# Tuning a nanobody against a Tdi1 domain protein, one substitution at a time

Start with a tyrosine on a helix of the target, where side chains from the nanobody's framework, CDR1 and CDR3 converge. The target is a T6SS immunity protein Tdi1 domain-containing protein from Burkholderiales, and the binder is a 114-residue VHH. No experiments stand behind the structures or outcomes here; all are predictions.

Target sequence: MTYVLFHEPQPIERLGCWQRKLPPFTHVAGYSGLGHFFLHNAQTSEFAVCHPFRQAYKSYGVFESVAAFESTVLQDAGFAMYVLRPSHQAAIAERLGALGQDEVYIPRPYPFLGGTEAPESYEKGDFWVFAEIVGMCHGFA

Starting nanobody: QVQLVETGGGLVQPGGSLRLSCTASGFLLKLFEVTWYRQAPGKQRELVAVIDRTGSDTNYTDSVRGRFTISRDNTKNMVYLQMNSLKPEDTAVYYCNVDFSDSWGQGTQVTVSS

Computed backbone of the complex, before any changes:
């Protein structure tokens, strides 16, 4: 799988230093194997995808459910190819193995610190720890 | 079969016009911000114009502002670059791409020559 959706959306506070940088989103619906955050506004049902290395998110609008967001956006062939990058994740997994619970592939160094994201430059780590470290590197703390 | 294809390049005289097309196959282009880039021989690829998902927000590099217009038709799965008042320094291969992609198509050659 190239992404994970939580059984229950997690409160935005679990992203620590990111929480004040991501209004109006209130929850994390999931993450990609490459560390993108899937964001949800529980009041409006707006969904977005955060690209943590770029300090940016892209809103995809309002969906009636997480399942509708998944089928329309996360399972779109272009989103898969360009954002989730299944062939790239597979190349990383050939060296590191599949992701376990709460794990993501993490490039070293990060792209904004000069990393190339070559498949051999990755390690595995905890998504929540990864998110906090990247936010600290952007100076959010 | 997911791909972006650039078309519409050619040879024109200075002051002429061309319309480039970026066509998506196998996916919904409406999910993406689209950027036109260009690369002249011996130079780095540079941003030319960007358009948001709905077409309501656009931006341009200074050297083309007022001469080039980016637009999109999401019902046709296409983005366009209308290039007017072309100059020799606009000569380049032009590429379209979607947000955060590092995959590049063949591009389309634009040559402005007197």
């Amino acid at each position: 799988m190239t992404y994970v959706l939580f059984h229950e959306p997690q409160p935005i506070e679990r992203l620590g230093c990111w929480q004040r940088k991501l209004p109006p989103f209130t929850h994390v619906a999931g993450y990609s194997g490459l560390g993108h955050f899937f964001l949800h506004n529980a009041q409006t049902s707006e969904f977005a995808v955060c690209h943590p290395f770029r300090q940016a998110y892209k809103s995809y609008g309002v969906f009636e459910s997480v399942a509708a967001f998944e089928s329309t956006v996360l399972q779109d062939a272009g989103f898969a190819m360009y954002v989730l990058r299944p062939s790239h994740q597979a190349a990383i997994a050939e060296r590191l193995g599949a992701l376990g619970q709460d794990e993501v592939y993490i490039p070293r160094p990060y792209p904004f610190l000069g990393g190339t994201e070559a498949p051999e430059s990755y390690e595995k780590g905890d998504f929540w720890v990864f998110a906090e470290i990247v936010g600290m590197c952007h100076g959010f703390a | 079969q997911v791909q972006l294809v650039e078309t519409g390049g050619g040879l024109v005289q200075p002051g002429g016009s061309l319309r480039l097309s970026c066509t998506a196959s196998g996916f919904l282009l409406k999910l993406f911000e689209v950027t036109w880039y260009r690369q002249a021989p011996g130079k780095q690829r540079e941003l030319v114009a960007v358009i948001d998902r709905t077409g309501s927000d656009t931006n341009y590099t200074d050297s083309v502002r007022g001469r080039f217009t980016i637009s999109r038709d999401n019902t046709k799965n296409m983005v366009y670059l209308q290039m007017n008042s072309l100059k020799p320094e606009d000569t380049a291969v032009y590429y379209c791409n979607v947000d955060f992609s590092d995959s590049w198509g063949q591009g389309t050659q634009v040559t402005v020559s007197s």

Numbering runs sequentially along each chain, with no antibody scheme. The tyrosine is target Y82, and binder V2, F27, F32, V98 and S101 rest against it. Binder L28 and L31 meet target D76 in a loop, while binder E33, R53 and F100 reach the target strand carrying K58. Each variant is compared with the incumbent, the best design so far.

## F32P

The F32P variant is predicted to bind worse than the starting design. In CDR1, F32 lies against target G78 and Y82, whereas the proline variant has no reliable pose. Proline removes the aromatic ring and restricts the backbone, and either could be responsible.

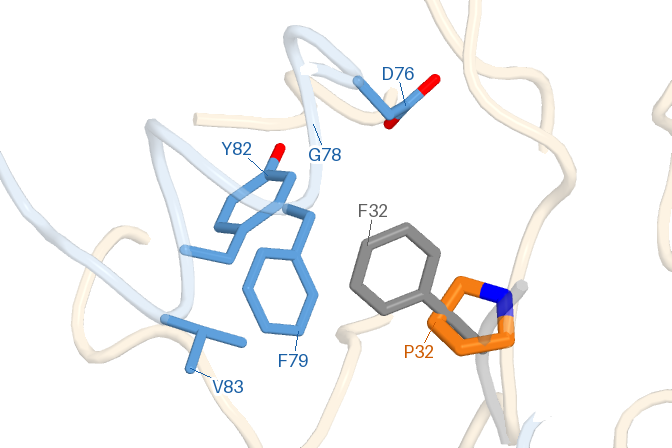
F32P is laid onto the earlier design's pose near target D76, G78, F79, Y82 and V83, with the old side chain gray, the new one orange and target residues blue. Dashes in these pictures mark polar contacts in a single prediction; the text counts only contacts that most of the models share.

## S101P

Against the target, the S101P form performs worse than the incumbent in the prediction. This CDR3 serine sits against target Y82, and with proline the binder's placement becomes uncertain. The loop may not tolerate a rigid ring beside the tyrosine.

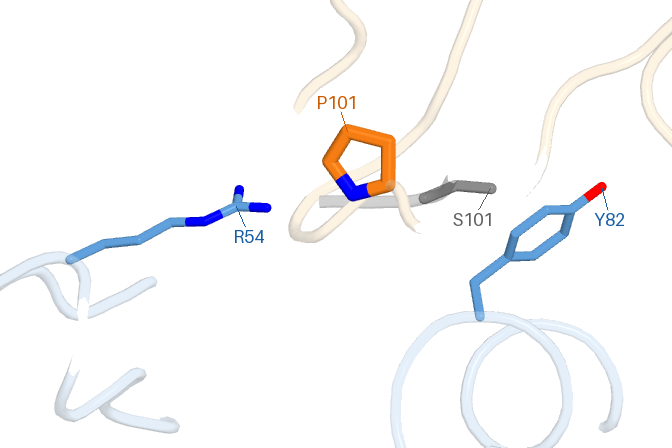
S101P is shown with target R54 and Y82.

## G26S

Versus the incumbent, G26S is predicted to be about an equally good binder. Glycine and serine both only graze target A77, so this CDR1 position seems peripheral. A tie does not displace the incumbent, and G26 stays.

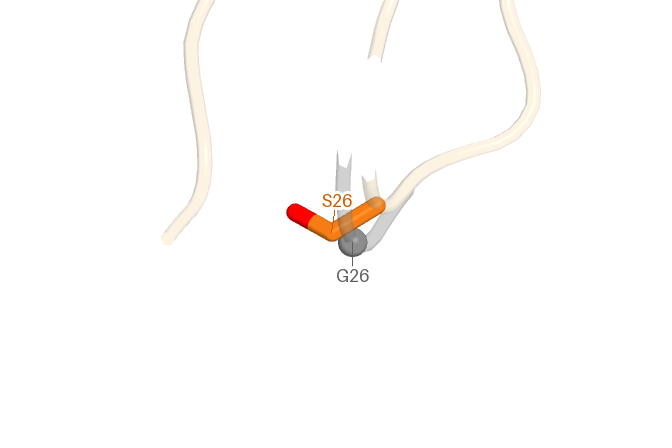
G26S is shown with no target residue close enough to draw.

## F27L

When you put F27L into the binder, predicted affinity falls. F27, in CDR1, covers target G78 and Y82, but the leucine variant cannot be placed with confidence. Leucine is still hydrophobic, which suggests that the ring's size or flatness matters. Target glycine leaves its backbone exposed, a surface that can suit a flat ring.

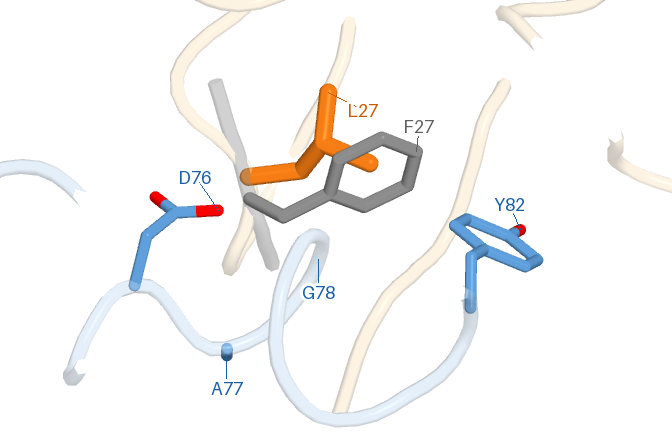
F27L is shown with target D76, A77, G78 and Y82.

## F32G

Introducing F32G lowers the binder's computed affinity. The ring that meets target G78 and Y82 is gone, and no dependable pose emerges. Since flexible glycine and rigid proline both lose, the missing phenylalanine side chain is the simplest shared explanation.

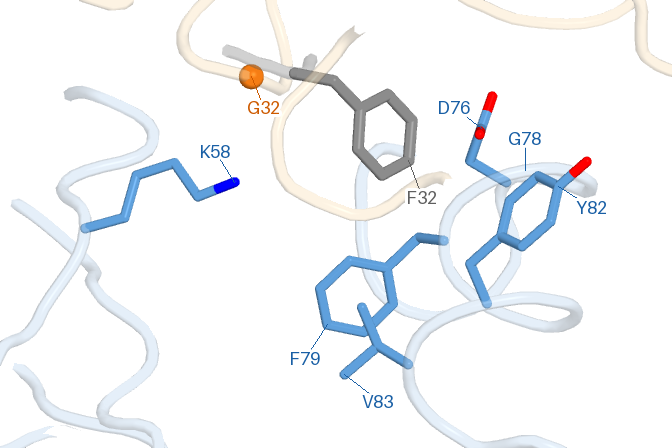
F32G is shown with target K58, D76, G78, F79, Y82 and V83.

## L28I

The L28I variant's modelled binding is judged worse than the incumbent's. L28, in CDR1, makes a backbone hydrogen bond to target D76, while the variant's contacts are unresolved. Isoleucine branches right next to the backbone and might disturb the loop shape supporting that bond.

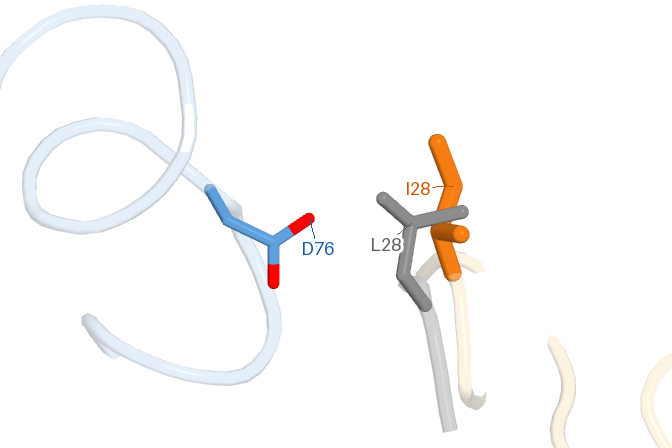
L28I is shown with target D76.

## F27R

The F27R form is predicted to perform worse than the incumbent. Arginine replaces the ring on target G78 and Y82 with a flexible, charged chain, and the pose becomes uncertain. Partly burying a charge on this patch is plausibly costly.

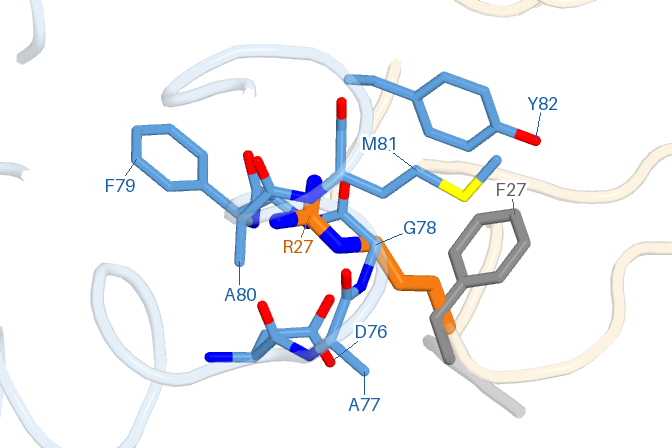
F27R is laid onto the earlier design's pose beside target residues D76 through Y82.

## D102T

Going by the prediction, D102T is probably as good a binder as the incumbent. D102, in CDR3, has no consistent target partner, which fits a neutral result. The variant also lacks a reliable pose, so an uncertain pose need not mean a worse outcome. D102 is retained.

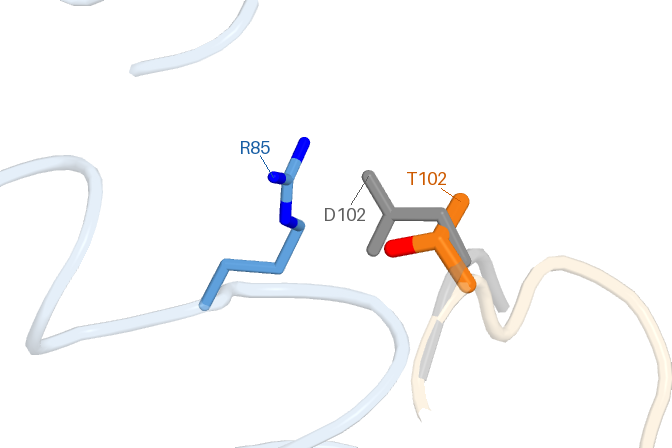
D102T is shown with target R85.

## S101V

Put S101V into the binder and expected affinity drops. Serine fits against target Y82, whereas valine yields no trustworthy arrangement. Added bulk or the lost hydroxyl could explain this, and the starting design remains the incumbent.

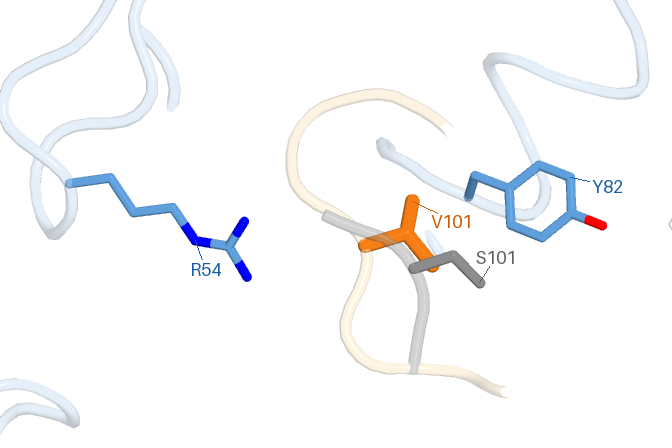
S101V is shown with target R54 and Y82.

## D57S

Introducing D57S raises predicted affinity, and this variant becomes the incumbent. Neither residue at this CDR2 position touches the target consistently. Elsewhere, binder D102 gains a salt bridge to target R54 but also approaches the like-charged target E117, and binder F32 loses contact with target Y82. These mixed, indirect changes do not clearly explain the gain.

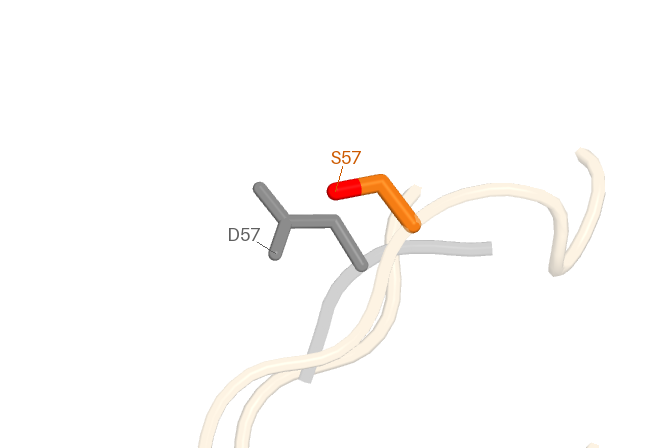
D57S is shown with no target residue near enough to draw.

## L31M

Set against the D57S incumbent, L31M is predicted to bind worse. L31, in CDR1, leans on target D76, and the methionine variant has no well-defined pose. A longer, more flexible chain may fill this spot less snugly than branched leucine.

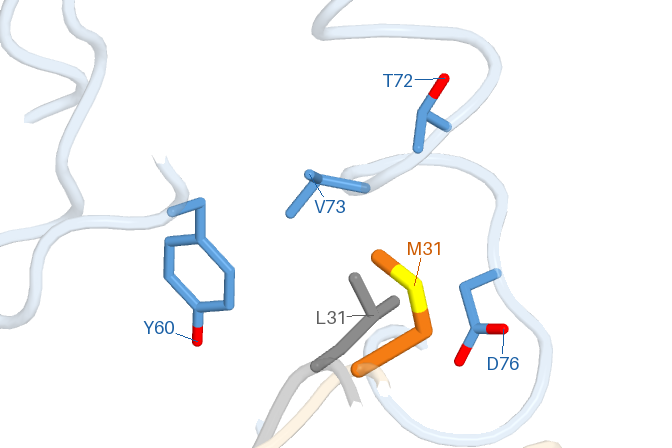
L31M is shown with target Y60, T72, V73 and D76.

## F27K

The F27K form performs far worse than the incumbent in the prediction. Here F27 contacts target A77, G78 and Y82, and lysine leaves the complex without a confident arrangement. With leucine and arginine also losing, the likely preference is for an aromatic face, and lysine's concentrated charge may add a further cost.

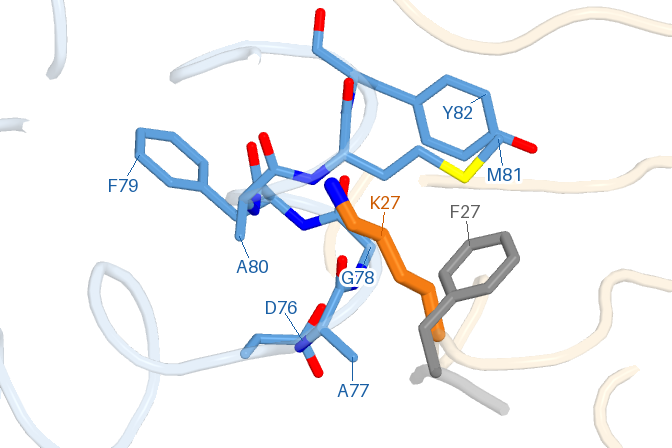
F27K is laid onto the earlier design's pose beside target residues D76 through Y82.

## S101A

Versus the incumbent, S101A is expected to be the weaker binder. Serine's contact with target Y82 again gives way to an uncertain pose. Alanine is smaller than serine, so bulk alone cannot explain the losses here. Proline, valine and alanine all put a nonpolar side chain in place of a polar one, which may be the common problem.

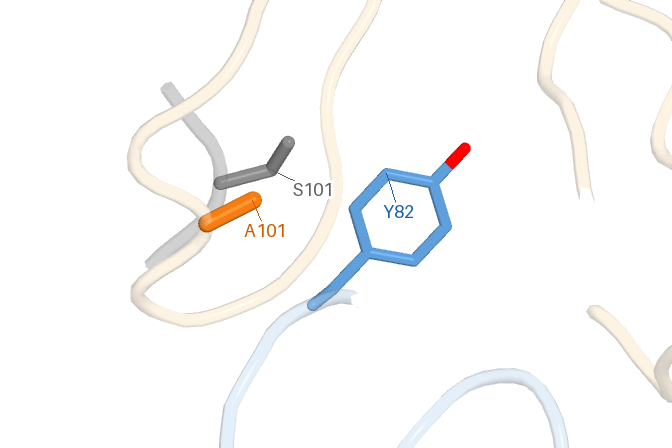
S101A is shown with target Y82.

## F100G

When you put F100G into the binder, predicted affinity rises sharply, and the substitution is carried forward with D57S. F100, in CDR3, lies against target H51, R54 and K58, while glycine makes no lasting contact.

The new contacts appear elsewhere. Binder D99 forms a salt bridge with target K58, and binder F32 returns to target Y82. Binder D102 loses both its bridge to target R54 and its unfavorable approach to target E117. Removing the ring, or adding flexibility, plausibly lets CDR3 settle into a better position. A side chain can touch the target and still be a net burden.

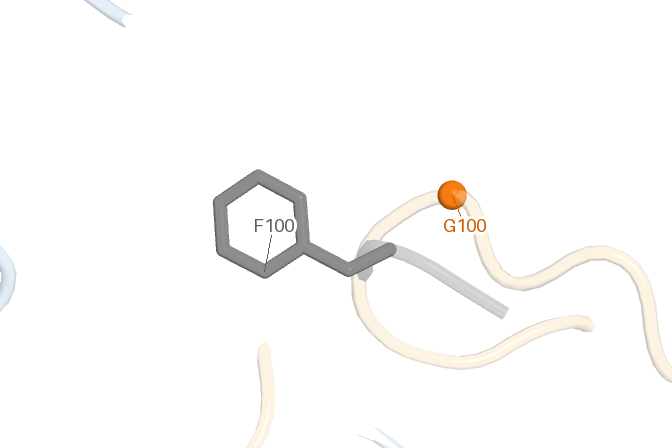
F100G is shown with the old binder laid onto the new pose and no target residue close enough to draw.

## S101G

Introducing S101G keeps computed affinity about level, so S101 stays. Glycine only brushes target Y82, where serine rests against it. The hydroxyl therefore looks dispensable, at least alongside G100. Glycine may be tolerated because it adds no nonpolar side chain, although the other substitutions here were all made with F100 present.

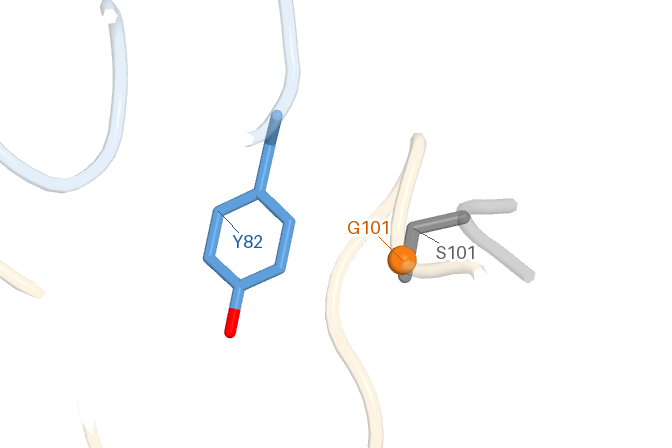
S101G is shown with target Y82.

## L28V

The L28V variant's predicted binding comes out worse than the incumbent's. Valine keeps the backbone hydrogen bond to target D76 and adds packing against it. Binder F27 also gains contact with target A77, and binder E33 recovers a salt bridge to target K58. These additions do not explain a loss. Valine shares isoleucine's branching next to the backbone, so a cost in loop conformation is a reasonable guess.

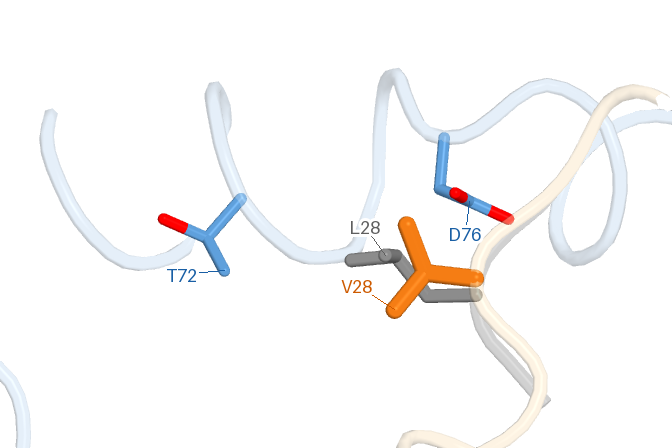
L28V is shown with target T72 and D76.

## R53H

Against the target, the R53H form is predicted to perform better, and it replaces the incumbent. In CDR2, R53 hydrogen bonds to the backbone of target S59 and lies against target Y60. Histidine keeps that bond but rests on target K58 instead, and binder L31 gains a backbone hydrogen bond to the same lysine. A shorter, mostly neutral ring may sit more comfortably than arginine beside that positive charge.

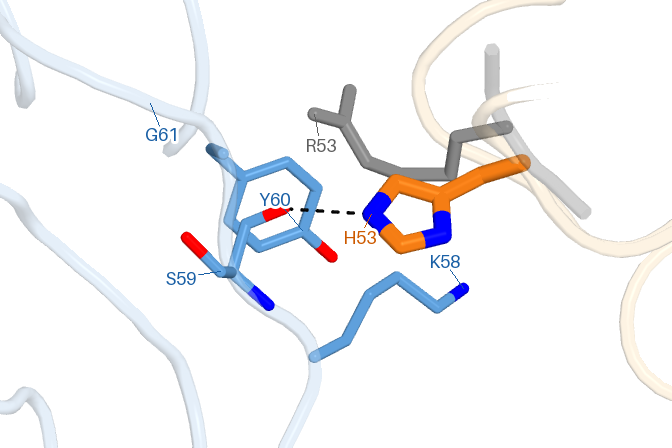
R53H is shown with target K58, S59, Y60 and G61.

## The final design

The best design combines D57S, F100G and R53H. It is predicted to bind far better than the start, and its interface is modelled with confidence.

Final sequence: QVQLVETGGGLVQPGGSLRLSCTASGFLLKLFEVTWYRQAPGKQRELVAVIDHTGSSTNYTDSVRGRFTISRDNTKNMVYLQMNSLKPEDTAVYYCNVDGSDSWGQGTQVTVSS

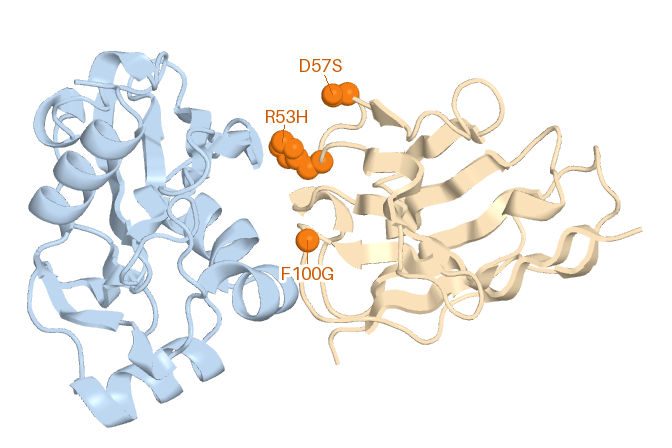
The whole final complex has the target in pale blue and the binder in pale orange, with side chains that differ from the start as orange spheres.

## What this target wants from a binder

The predictions favor aromatic rings at binder positions 27 and 32, covering target G78 and Y82, with F32 also reaching target F79. Binder V2 and V98 add hydrophobic contact with the tyrosine, though neither is varied here. Around target D76, leucine is preferred at binder positions 28 and 31.

Along the target strand, the favored arrangement has a compact hydrogen-bonding residue, binder H53, at target S59, and an acidic one, binder D99, paired with target K58. Glycine is preferred to phenylalanine at binder position 100, and serine or glycine suits 101 beside it. Serine is favored over aspartate at 57, for unclear reasons.

On the binder, the predictions argue against leucine or a positive charge at 27, removing the ring at 32, isoleucine or valine at 28, methionine at 31, and proline, valine or alanine at 101.